# Mutations in an antibody Fv modelled against 7,8-dihydroneopterin aldolase

The target was 7,8-dihydroneopterin aldolase from Alkalilimnicola ehrlichii.

Target sequence: MSVGEFMDTVSIEGLRLATVIGVFEWEREVQQTLGLDLVLQVDIAAAASSDRLEDTVDYGALAADLAGFYQESRYQLVEALAEATAKRVLSRYPVVSTVTVRLAKPVKVPPAGNFDAVVTIARGRAAS

Starting Fv, numbered sequentially along each chain: VH: EVQLVESGGGLIQPGGSLRLSCAASGFTFSKYSMSWVRQAPGKGLEWVSVITEDGDINYADSVKGRFTISRDNSKNTLYLQMSSLRAEDTAVYYCARDADTFFAYWGQGTMVTVSS VL: DIQMTQSPFTLSASVGDRVTITCRASQSVGLNVNWYQQKPGKAPKLLIYAAYLLFSGVPSRFSGSESGTDFTLTISSLQPEDFATYYCQQDYDDKDTFGQGTKVEIK

Co-folded model of the target and the binder:
Amino acid sequence: MSVGEFMDTVSIEGLRLATVIGVFEWEREVQQTLGLDLVLQVDIAAAASSDRLEDTVDYGALAADLAGFYQESRYQLVEALAEATAKRVLSRYPVVSTVTVRLAKPVKVPPAGNFDAVVTIARGRAAS
Amino acid sequence: EVQLVESGGGLIQPGGSLRLSCAASGFTFSKYSMSWVRQAPGKGLEWVSVITEDGDINYADSVKGRFTISRDNSKNTLYLQMSSLRAEDTAVYYCARDADTFFAYWGQGTMVTVSS
Amino acid sequence: DIQMTQSPFTLSASVGDRVTITCRASQSVGLNVNWYQQKPGKAPKLLIYAAYLLFSGVPSRFSGSESGTDFTLTISSLQPEDFATYYCQQDYDDKDTFGQGTKVEIK
């Protein structure tokens, strides 16, 4: 393995995505804003050598694709949406070997107050 | 269609008591938080109280200890029992369906006037 | 307690004008700010929730934005039906504090 190949990543941090999410009846009627962080394991060496977008992740295009996906999504569980997000990234970006999805839902729960319910998952490809 | 209809407003003397009602229809009442919001003549909006679907309650400091919010899910009705009324409680009182944080649906309000 | 300071208190504008109304929270509230329109003798109507999300049926000329504790309602091209009073409201805590209101009047 070349230097940095095992540890190379491209990250998207602080992405805000509106979607229908949650189990309560009122949540089925409105959108809520989730925080999304992605860590994508990608061999940077190819893109660094070629200086070509097709050799890496077009993170602008990925962010736009996920915004559209979330606009149409109506999952109840943050876990389910996080899983769907990981699958979408891996299916659309062959250069990504592993995706880590951190999905944060702001919630209010008396008496606990305001907090984020956060799901973090990592998914790779089946052995290839 | 969501409908909220307030009633029970009127003229009352300071120190008096009054009970407001809000009849709800067009949604599953028991699954939503409900709030009272008031507006004094020529003034802005002031949140008064909330009761959640689970029965948790909160009040604005200005009414705490004097007002009691309650609900009857079998009648689809929200209540506000007001006591020890003051002139500054004079307002239109709105019933609002609370989507955990914001008020998408409002009644047309009922006027409460507290005057000698 | 969280204070919501709204400005201006009154604004004179003509049809077609771009109108901007500002609301400042006394502390961080995240995206927990909503905007309402109220016409005389009517109940308020929700326009914007979660600082920037347009409520169903609200025209696209309305938009919301935030920067830190500053929240802005913008009407891109004022229409005759937009002359009304506008309120911001925080919903970060369980006390749901409103701003004082901004009356948008015909010039």
């Amino acid at each position: 393995m070349s230097v940095g190949e095992f540890m190379d990543t491209v990250s998207i941090e602080g992405l805000r995505l509106a979607t229908v999410i949650g189990v309560f009846e009122w949540e089925r009627e409105v959108q809520q804003t989730l925080g999304l962080d992605l860590v994508l394991q990608v061999d940077i060496a190819a893109a660094a050598s070629s200086d070509r977008l097709e050799d890496t992740v077009d993170y602008g295009a990925l962010a736009a694709d996920l915004a559209g996906f979330y606009q149409e999504s109506r999952y109840q569980l943050v876990e389910a949406l996080a899983e769907a997000t990981a699958k979408r990234v891996l299916s659309r970006y062959p250069v990504v070997s592993t995706v880590t999805v951190r999905l944060a839902k702001p919630v209010k729960v008396p008496p606990a107050g305001n907090f984020d319910a956060v799901v973090t998952i990592a998914r790779g490809r089946a052995a290839s | 269609e969501v409908q909220l209809v307030e009633s029970g407003g009127g003229l009352i003397q300071p120190g008096g008591s009054l009970r407001l009602s809000c009849a709800a229809s067009g949604f599953t009442f028991s699954k939503y938080s409900m709030s009272w919001v008031r507006q004094a003549p020529g003034k802005g909006l002031e949140w008064v109280s909330v009761i959640t679907e689970d029965g948790d309650i909160n009040y604005a400091d200005s009414v705490k200890g004097r007002f009691t919010i309650s609900r009857d899910n079998s009648k689809n009705t929200l209540y506000l029992q007001m006591s020890s009324l003051r002139a500054e409680d004079t307002a239109v009182y709105y019933c609002a369906r609370d989507a955990d944080t914001f008020f998408a649906y409002w009644g047309q309000g009922t006027m409460v006037t507290v005057s000698s | 307690d969280i204070q919501m300071t709204q400005s201006p208190f009154t604004l004179s504008a003509s049809v077609g004008d771009r109108v901007t109304i500002t609301c400042r929270a006394s502390q961080s509230v995240g995206l927990n700010v909503n905007w309402y329109q109220q016409k005389p003798g009517k109940a308020p109507k929700l326009l914007i929730y979660a600082a920037y999300l347009l409520f169903s049926g609200v025209p696209s000329r309305f938009s919301g934005s935030e920067s830190g504790t500053d929240f802005t309602l913008t009407i891109s091209s004022l229409q005759p039906e937009d002359f009304a009073t506008y309120y911001c409201q925080q919903d970060y805590d369980d006390k749901d504090t409103f701003g004082q209101g901004t009356k948008v009047e015909i010039k």

All structures and effects on binding described here came from computation, and none was measured experimentally.

## 1. Heavy R97P and light L53G

Heavy Arg97, in CDR-H3, formed a salt bridge with target Glu29, while light Leu53, in CDR-L2, rested against target Ala18 and Gln31. The predicted effect of replacing them with proline and glycine was strongly negative, and the starting design remained the running best.

The mutant could not be placed on the target with confidence. Proline cannot pair with a carboxylate and constrains the backbone, and glycine leaves no side chain to cover the target surface. Either change could have been responsible.

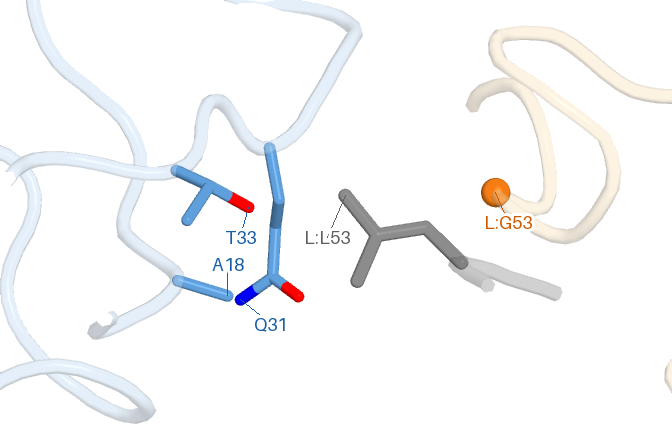
Light L53G is shown near target Ala18, Gln31 and Thr33, with the old side chain in gray, the new one in orange and target residues in blue. Throughout, dashed lines are the polar contacts of just the one model drawn; only those that persist from model to model count as bonds in the text.

## 2. Light Y49I

Light Tyr49, a framework residue, lay against target Val30 and made a hydrogen bond to the backbone of target Gln31. The isoleucine mutant underperformed the running best in silico by a wide margin.

No reliable binding mode emerged. Isoleucine is hydrophobic, but it is shorter than tyrosine and has neither a ring nor a hydroxyl. This single mutation suggested that the site needed tyrosine's particular shape, its hydrogen bond, or both.

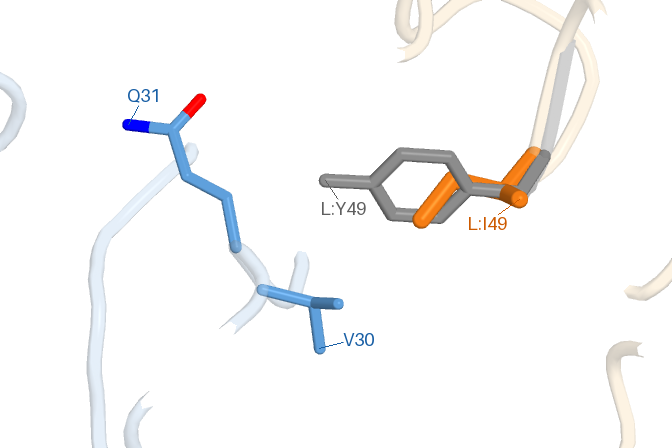
Light Y49I is overlaid on the earlier design's pose, beside target Val30 and Gln31.

## 3. Heavy T101R and light Y49F

Heavy Thr101, in CDR-H3, only grazed target Lys108, and light Tyr49 engaged target Val30 and the Gln31 backbone. Introducing arginine and phenylalanine, respectively, was computed to be highly unfavorable.

The arrangement of the complex became uncertain. Phenylalanine kept the ring but lacked the hydroxyl that presumably bonded to the target backbone. Arginine, meanwhile, would have brought a bulky positive group close to target Lys108, so the loss could not be assigned to the hydroxyl alone.

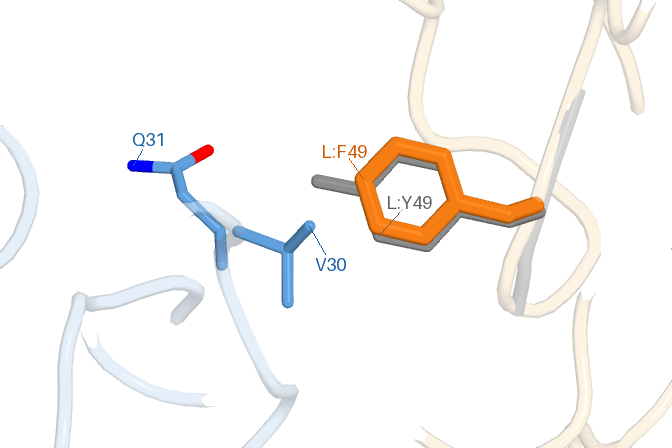
Light Y49F is superimposed on the earlier design's pose, with target Val30 and Gln31.

## 4. Light Y52F

Light Tyr52, in CDR-L2, was hydrogen-bonded to target Thr33. Changing it to phenylalanine had a large negative predicted effect.

The mutant had no well-defined position on the target. Because the two side chains differ by just a hydroxyl, the hydrogen bond to target Thr33 was the likely missing element. An aromatic ring alone appeared insufficient beside this polar strand residue.

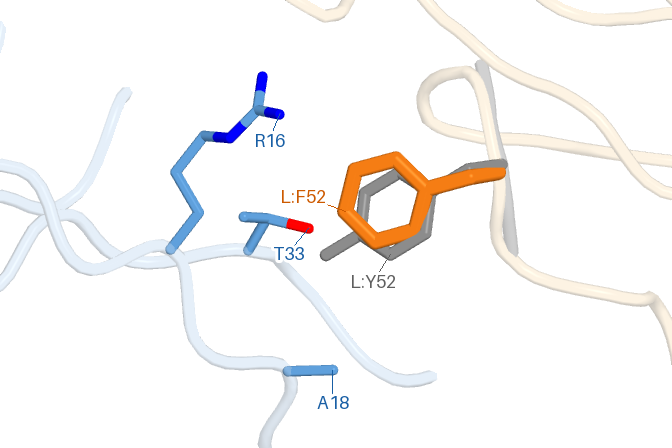
Light Y52F is shown with target Arg16, Ala18 and Thr33.

## 5. Light L53F and light D91E

Light Leu53 contacted target Ala18 and Gln31. Light Asp91, in CDR-L3, held target Lys108 through both a salt bridge and a backbone hydrogen bond. With phenylalanine and glutamate at these positions, the mutant greatly underperformed in silico.

Although both mutations preserved general chemical character, no dependable pose was obtained. Phenylalanine may have been too bulky for the leucine site, or the extra methylene of glutamate may have displaced the carboxylate from target Lys108. The two possibilities were not separated.

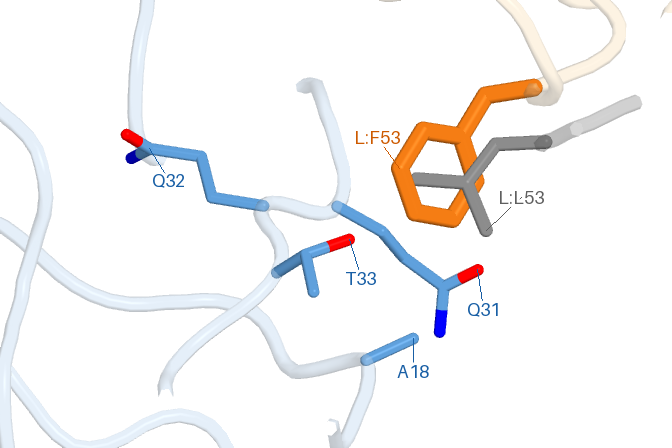
Light L53F appears alongside target Ala18, Gln31, Gln32 and Thr33.

## 6. Light Y49W and light D91S

Light Tyr49, which met target Val30 and Gln31, became tryptophan, and light Asp91, the charged partner of target Lys108, became serine. The pair was computed to be very unfavorable.

The model did not settle on a trustworthy complex. Serine cannot form a salt bridge, and tryptophan is wider than tyrosine, with its hydrogen-bond donor in a different place. All three replacements of light Tyr49 were consistent with a need for its hydroxyl-bearing ring, although only isoleucine was tested alone.

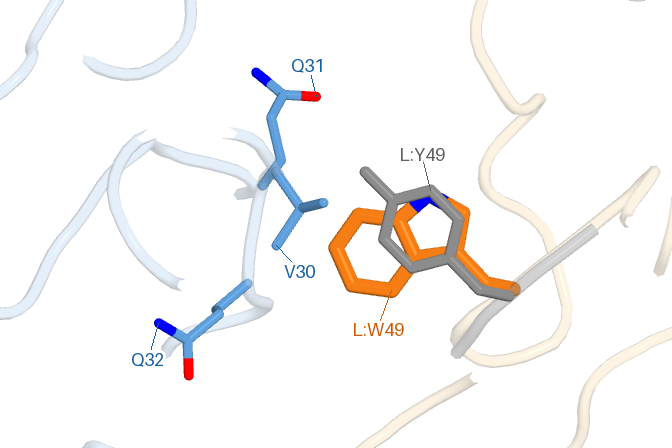
Light Y49W is placed on the earlier design's pose, near target Val30, Gln31 and Gln32.

## 7. Heavy K31R and heavy R97Q

Heavy Lys31, in CDR-H1, made marginal contact with target Glu25, whereas heavy Arg97 was ion-paired with target Glu29. For the mutant carrying arginine and glutamine, respectively, the predicted effect was sharply negative.

Its placement was again unreliable. K31R retained a positive charge, but R97Q removed one facing the target's acidic helix. Loss of that salt bridge was a plausible explanation shared with mutant 1, though both mutants carried a second change.

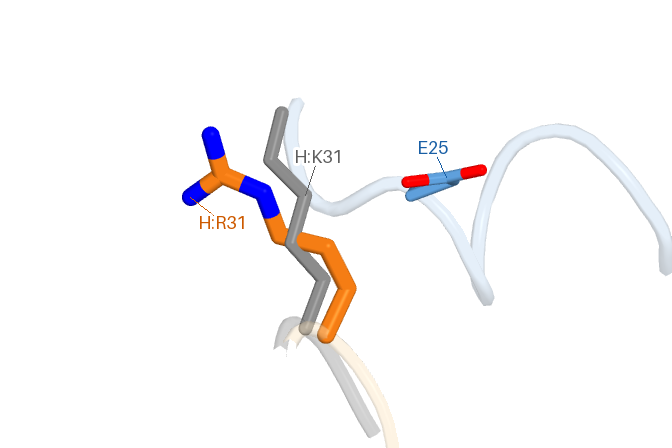
Heavy K31R is shown next to target Glu25.

## 8. Heavy A99E and light D93R

Heavy Ala99, in CDR-H3, sat against target Trp26, and light Asp93, in CDR-L3, had no persistent target contact. Substituting glutamate and arginine led to severe underperformance in silico, leaving the starting design as the running best.

No convincing pose was found. Glutamate would have put a larger, charged group against the indole of target Trp26, close to the already acidic target Glu25 and Glu29. The charge reversal at light position 93 may also have contributed.

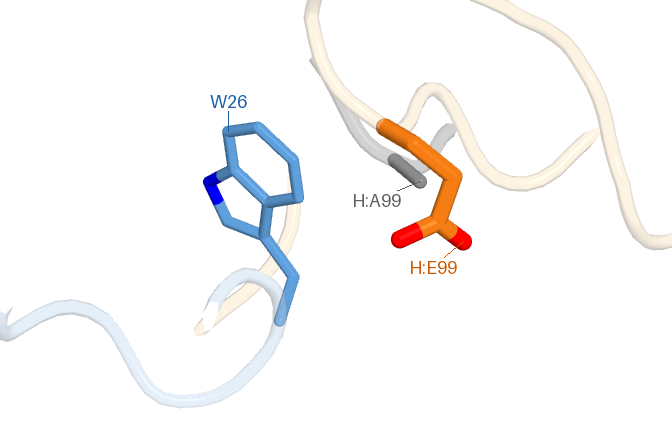
Heavy A99E is shown beside target Trp26.

## 9. Heavy D56Y

Heavy Asp56, in CDR-H2, made only slight contact with Pro110 in a target loop. The predicted effect of tyrosine here was positive, and this mutant became the running best.

Heavy Tyr56 lay against both target Pro110 and Pro111. Proline rings offer a carboxylate little, but they stack well with aromatic side chains. The broader nonpolar contact probably explained the gain, which belonged to this mutation alone.

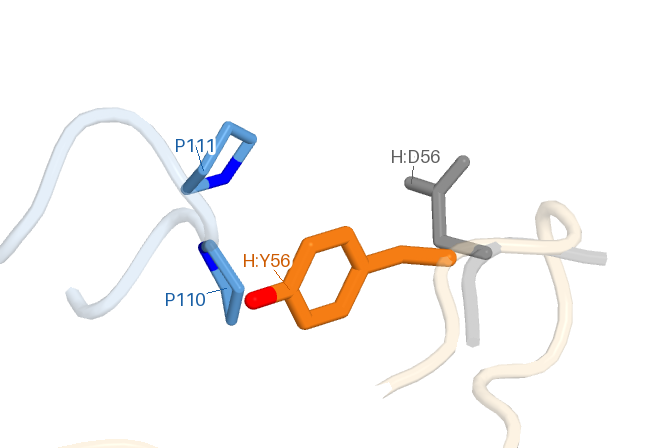
Heavy D56Y is drawn with target Pro110 and Pro111.

## 10. Heavy Y32L and light Y92L

Heavy Tyr32, in CDR-H1, covered target Glu25 and Trp26 and hydrogen-bonded to target Glu29. Light Tyr92, in CDR-L3, leaned on target Asn114 and made a backbone hydrogen bond with it. Converting both to leucine was computed to be markedly unfavorable relative to the running best.

The resulting complex was poorly determined. At heavy position 32, leucine could supply neither the flat ring nor the hydroxyl that seemed to suit the target helix. The share due to light Y92L could not be resolved from this mutant.

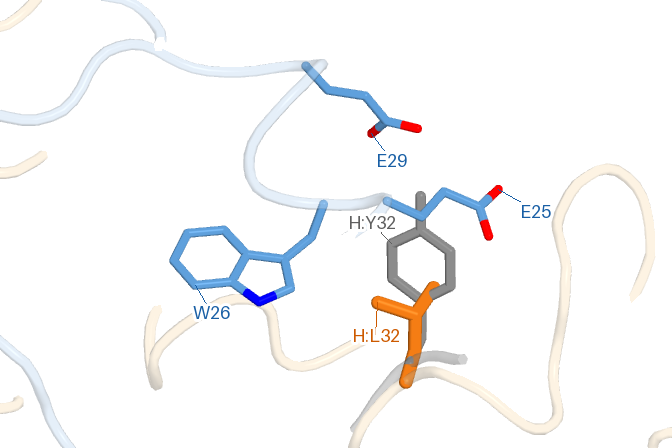
Heavy Y32L is shown with target Glu25, Trp26 and Glu29.

## 11. Heavy E53M and heavy D100S

Heavy Glu53, in CDR-H2, lacked a stable target contact, while heavy Asp100, in CDR-H3, pressed against target Trp26. The mutant with methionine and serine outperformed the running best in silico and replaced it, carrying heavy D56Y forward.

Heavy Met53 brushed target Trp26, and heavy Ser100 lightly touched target Trp26 and Lys108. Such faint contacts explained little. Removing two negative charges near an aromatic, acidic patch may have eased desolvation or repulsion, but neither mutation could be credited individually.

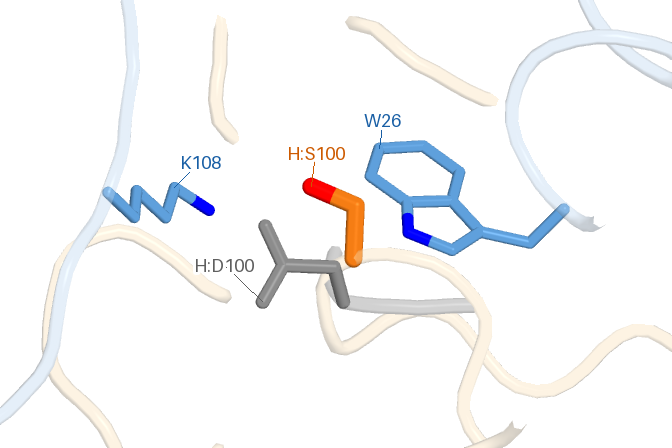
Heavy D100S is shown with target Trp26 and Lys108.

## 12. Heavy Y32P and light N32K

In the running best, heavy Tyr32 rested on target Glu25 and Trp26, and light Asn32, in CDR-L1, had no consistent target partner. Proline and lysine at these sites gave a strongly negative predicted effect.

Heavy Pro32 made no lasting contact, whereas light Lys32 lay against target Asn114 and hydrogen-bonded to it. Heavy Thr28 gained a backbone hydrogen bond to target Glu25, heavy Thr52 met target Pro110, and heavy Tyr105 hydrogen-bonded to target Glu29. Light Leu53 lost target Gln31. These shifts suggested a rearranged interface whose new contacts did not compensate, possibly because heavy Tyr32 was missing, as in mutant 10.

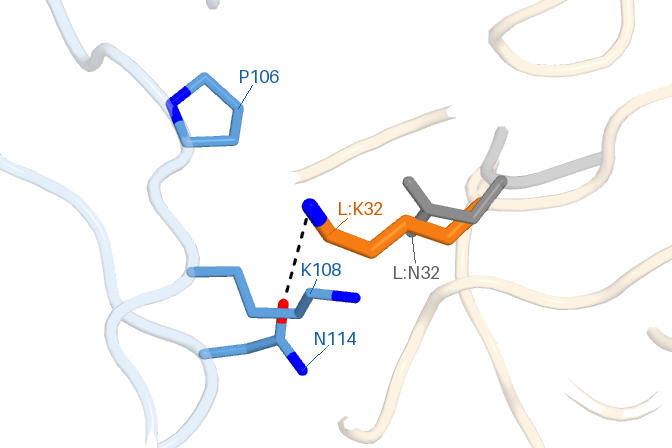
Light N32K appears with target Pro106, Lys108 and Asn114.

## 13. Light L31F and light Y92L

Light Leu31, in CDR-L1, lay across target Arg16 and Thr33, and light Tyr92 met target Asn114 through packing and a backbone hydrogen bond. The phenylalanine and leucine mutant underperformed the running best in silico.

Light Phe31 contacted the same two target residues. Light Leu92 kept the backbone bond but lost the packing, and the salt bridge between light framework Glu66 and target Arg16 disappeared. The larger ring may have disturbed that arginine, though either mutation could have caused the decline. Since Y92L allowed a defined pose here, heavy Y32L seemed the likelier source of the greater loss in mutant 10.

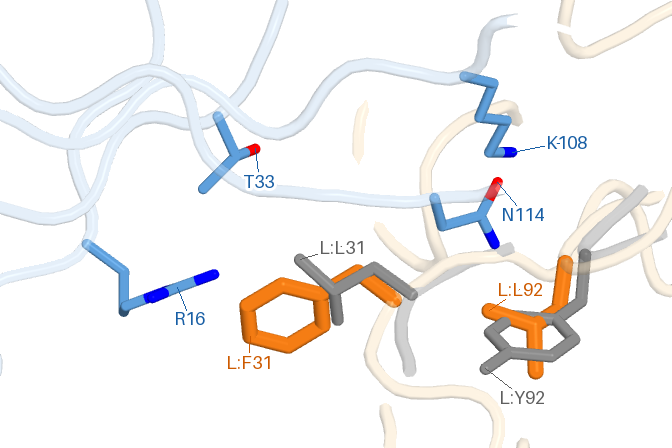
Light L31F and Y92L are shown with target Arg16, Thr33, Lys108 and Asn114.

## 14. Heavy D98L and light D93S

Neither heavy Asp98, in CDR-H3, nor light Asp93 contacted the target steadily. Their replacement by leucine and serine was computed to be favorable, and both mutations joined the running best.

The new side chains also made no sustained contact, but their surroundings changed. Heavy Tyr32 gained packing with target Glu29, as did heavy Thr101 with target Lys108, and heavy Ala99 switched from target Trp26 to Val30. Light Tyr92 lost its packing with target Asn114. The benefit was probably indirect, through loop conformation or reduced negative charge, and could not be traced to one mutation.

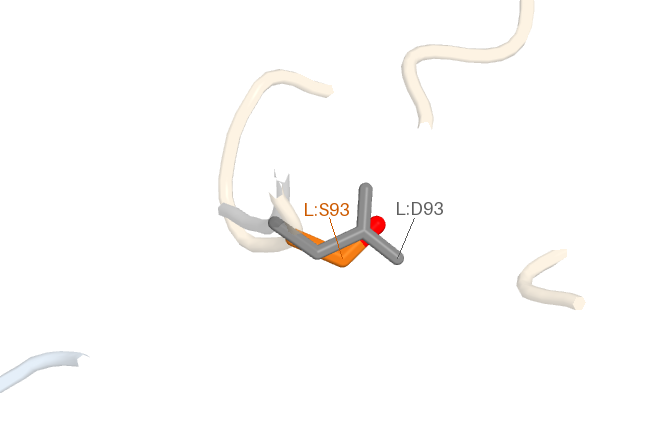
Light D93S is shown with no target residue close enough to be drawn.

## 15. Heavy T101A

Heavy Thr101 now both rested against target Lys108 and hydrogen-bonded to it. The alanine mutant performed about equally in silico, and the running best was retained.

Heavy Ala101 kept the packing without the hydrogen bond. Light Asp91 lost its salt bridge to target Lys108, while light Tyr92 regained packing with target Asn114. These changes may have offset one another, suggesting that neither polar contact was indispensable in this background.

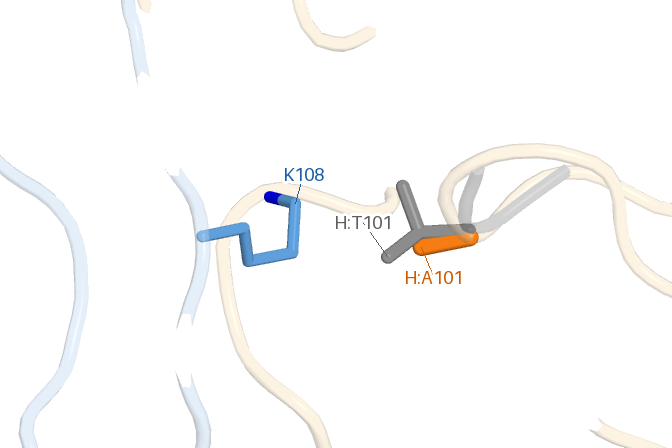
Heavy T101A is shown beside target Lys108.

## Final design and target preferences

The best design overall was mutant 14, which carried heavy E53M, D56Y, D98L and D100S together with light D93S. It far outperformed the starting design in silico, and its interface was predicted with confidence.

Final sequence: VH: EVQLVESGGGLIQPGGSLRLSCAASGFTFSKYSMSWVRQAPGKGLEWVSVITMDGYINYADSVKGRFTISRDNSKNTLYLQMSSLRAEDTAVYYCARLASTFFAYWGQGTMVTVSS VL: DIQMTQSPFTLSASVGDRVTITCRASQSVGLNVNWYQQKPGKAPKLLIYAAYLLFSGVPSRFSGSESGTDFTLTISSLQPEDFATYYCQQDYSDKDTFGQGTKVEIK

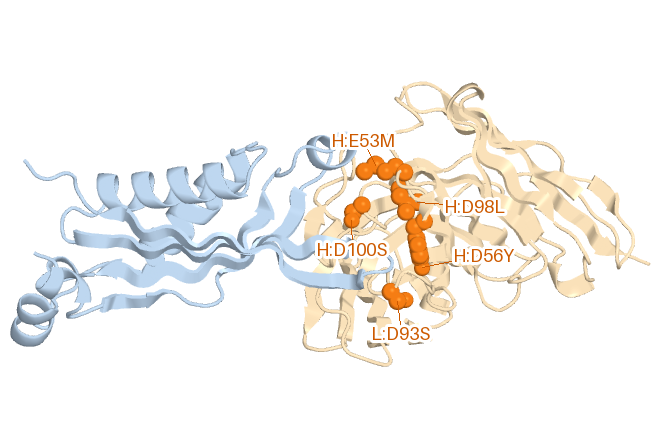
The final complex is shown with the target in pale blue, the binder in pale orange and side chains that differ from the start as orange spheres.

Along the target strands, the predictions favored tyrosine at light positions 49 and 52, hydrogen-bonded to the target Gln31 backbone and Thr33. Single mutations supported both. Paired mutations gave weaker support for leucine at light positions 31 and 53 and for light Asp91 opposite target Lys108. Light Glu66 paired with target Arg16, and light Tyr92 made a backbone bond with target Asn114.

At the target helix, the predictions favored heavy Tyr32 across Glu25, Trp26 and Glu29, with positive partners for the acids: heavy Lys31 for target Glu25 and heavy Arg97 for target Glu29. Nonpolar or aromatic side chains suited the loops, with heavy Met53 on target Phe24, heavy Ala99 and Phe102 on target Val30, and heavy Tyr56 on target Pro110 and Pro111. Small neutral residues fitted heavy positions 100 and 101.

Overall, the predictions favored exchanging acids that lacked a salt bridge for neutral residues, as all five retained mutations did. They disfavored removing the hydrogen-bonding tyrosines and, less certainly, neutralizing heavy Arg97, resizing the contact leucines, or placing large charged side chains at heavy positions 99 and 101.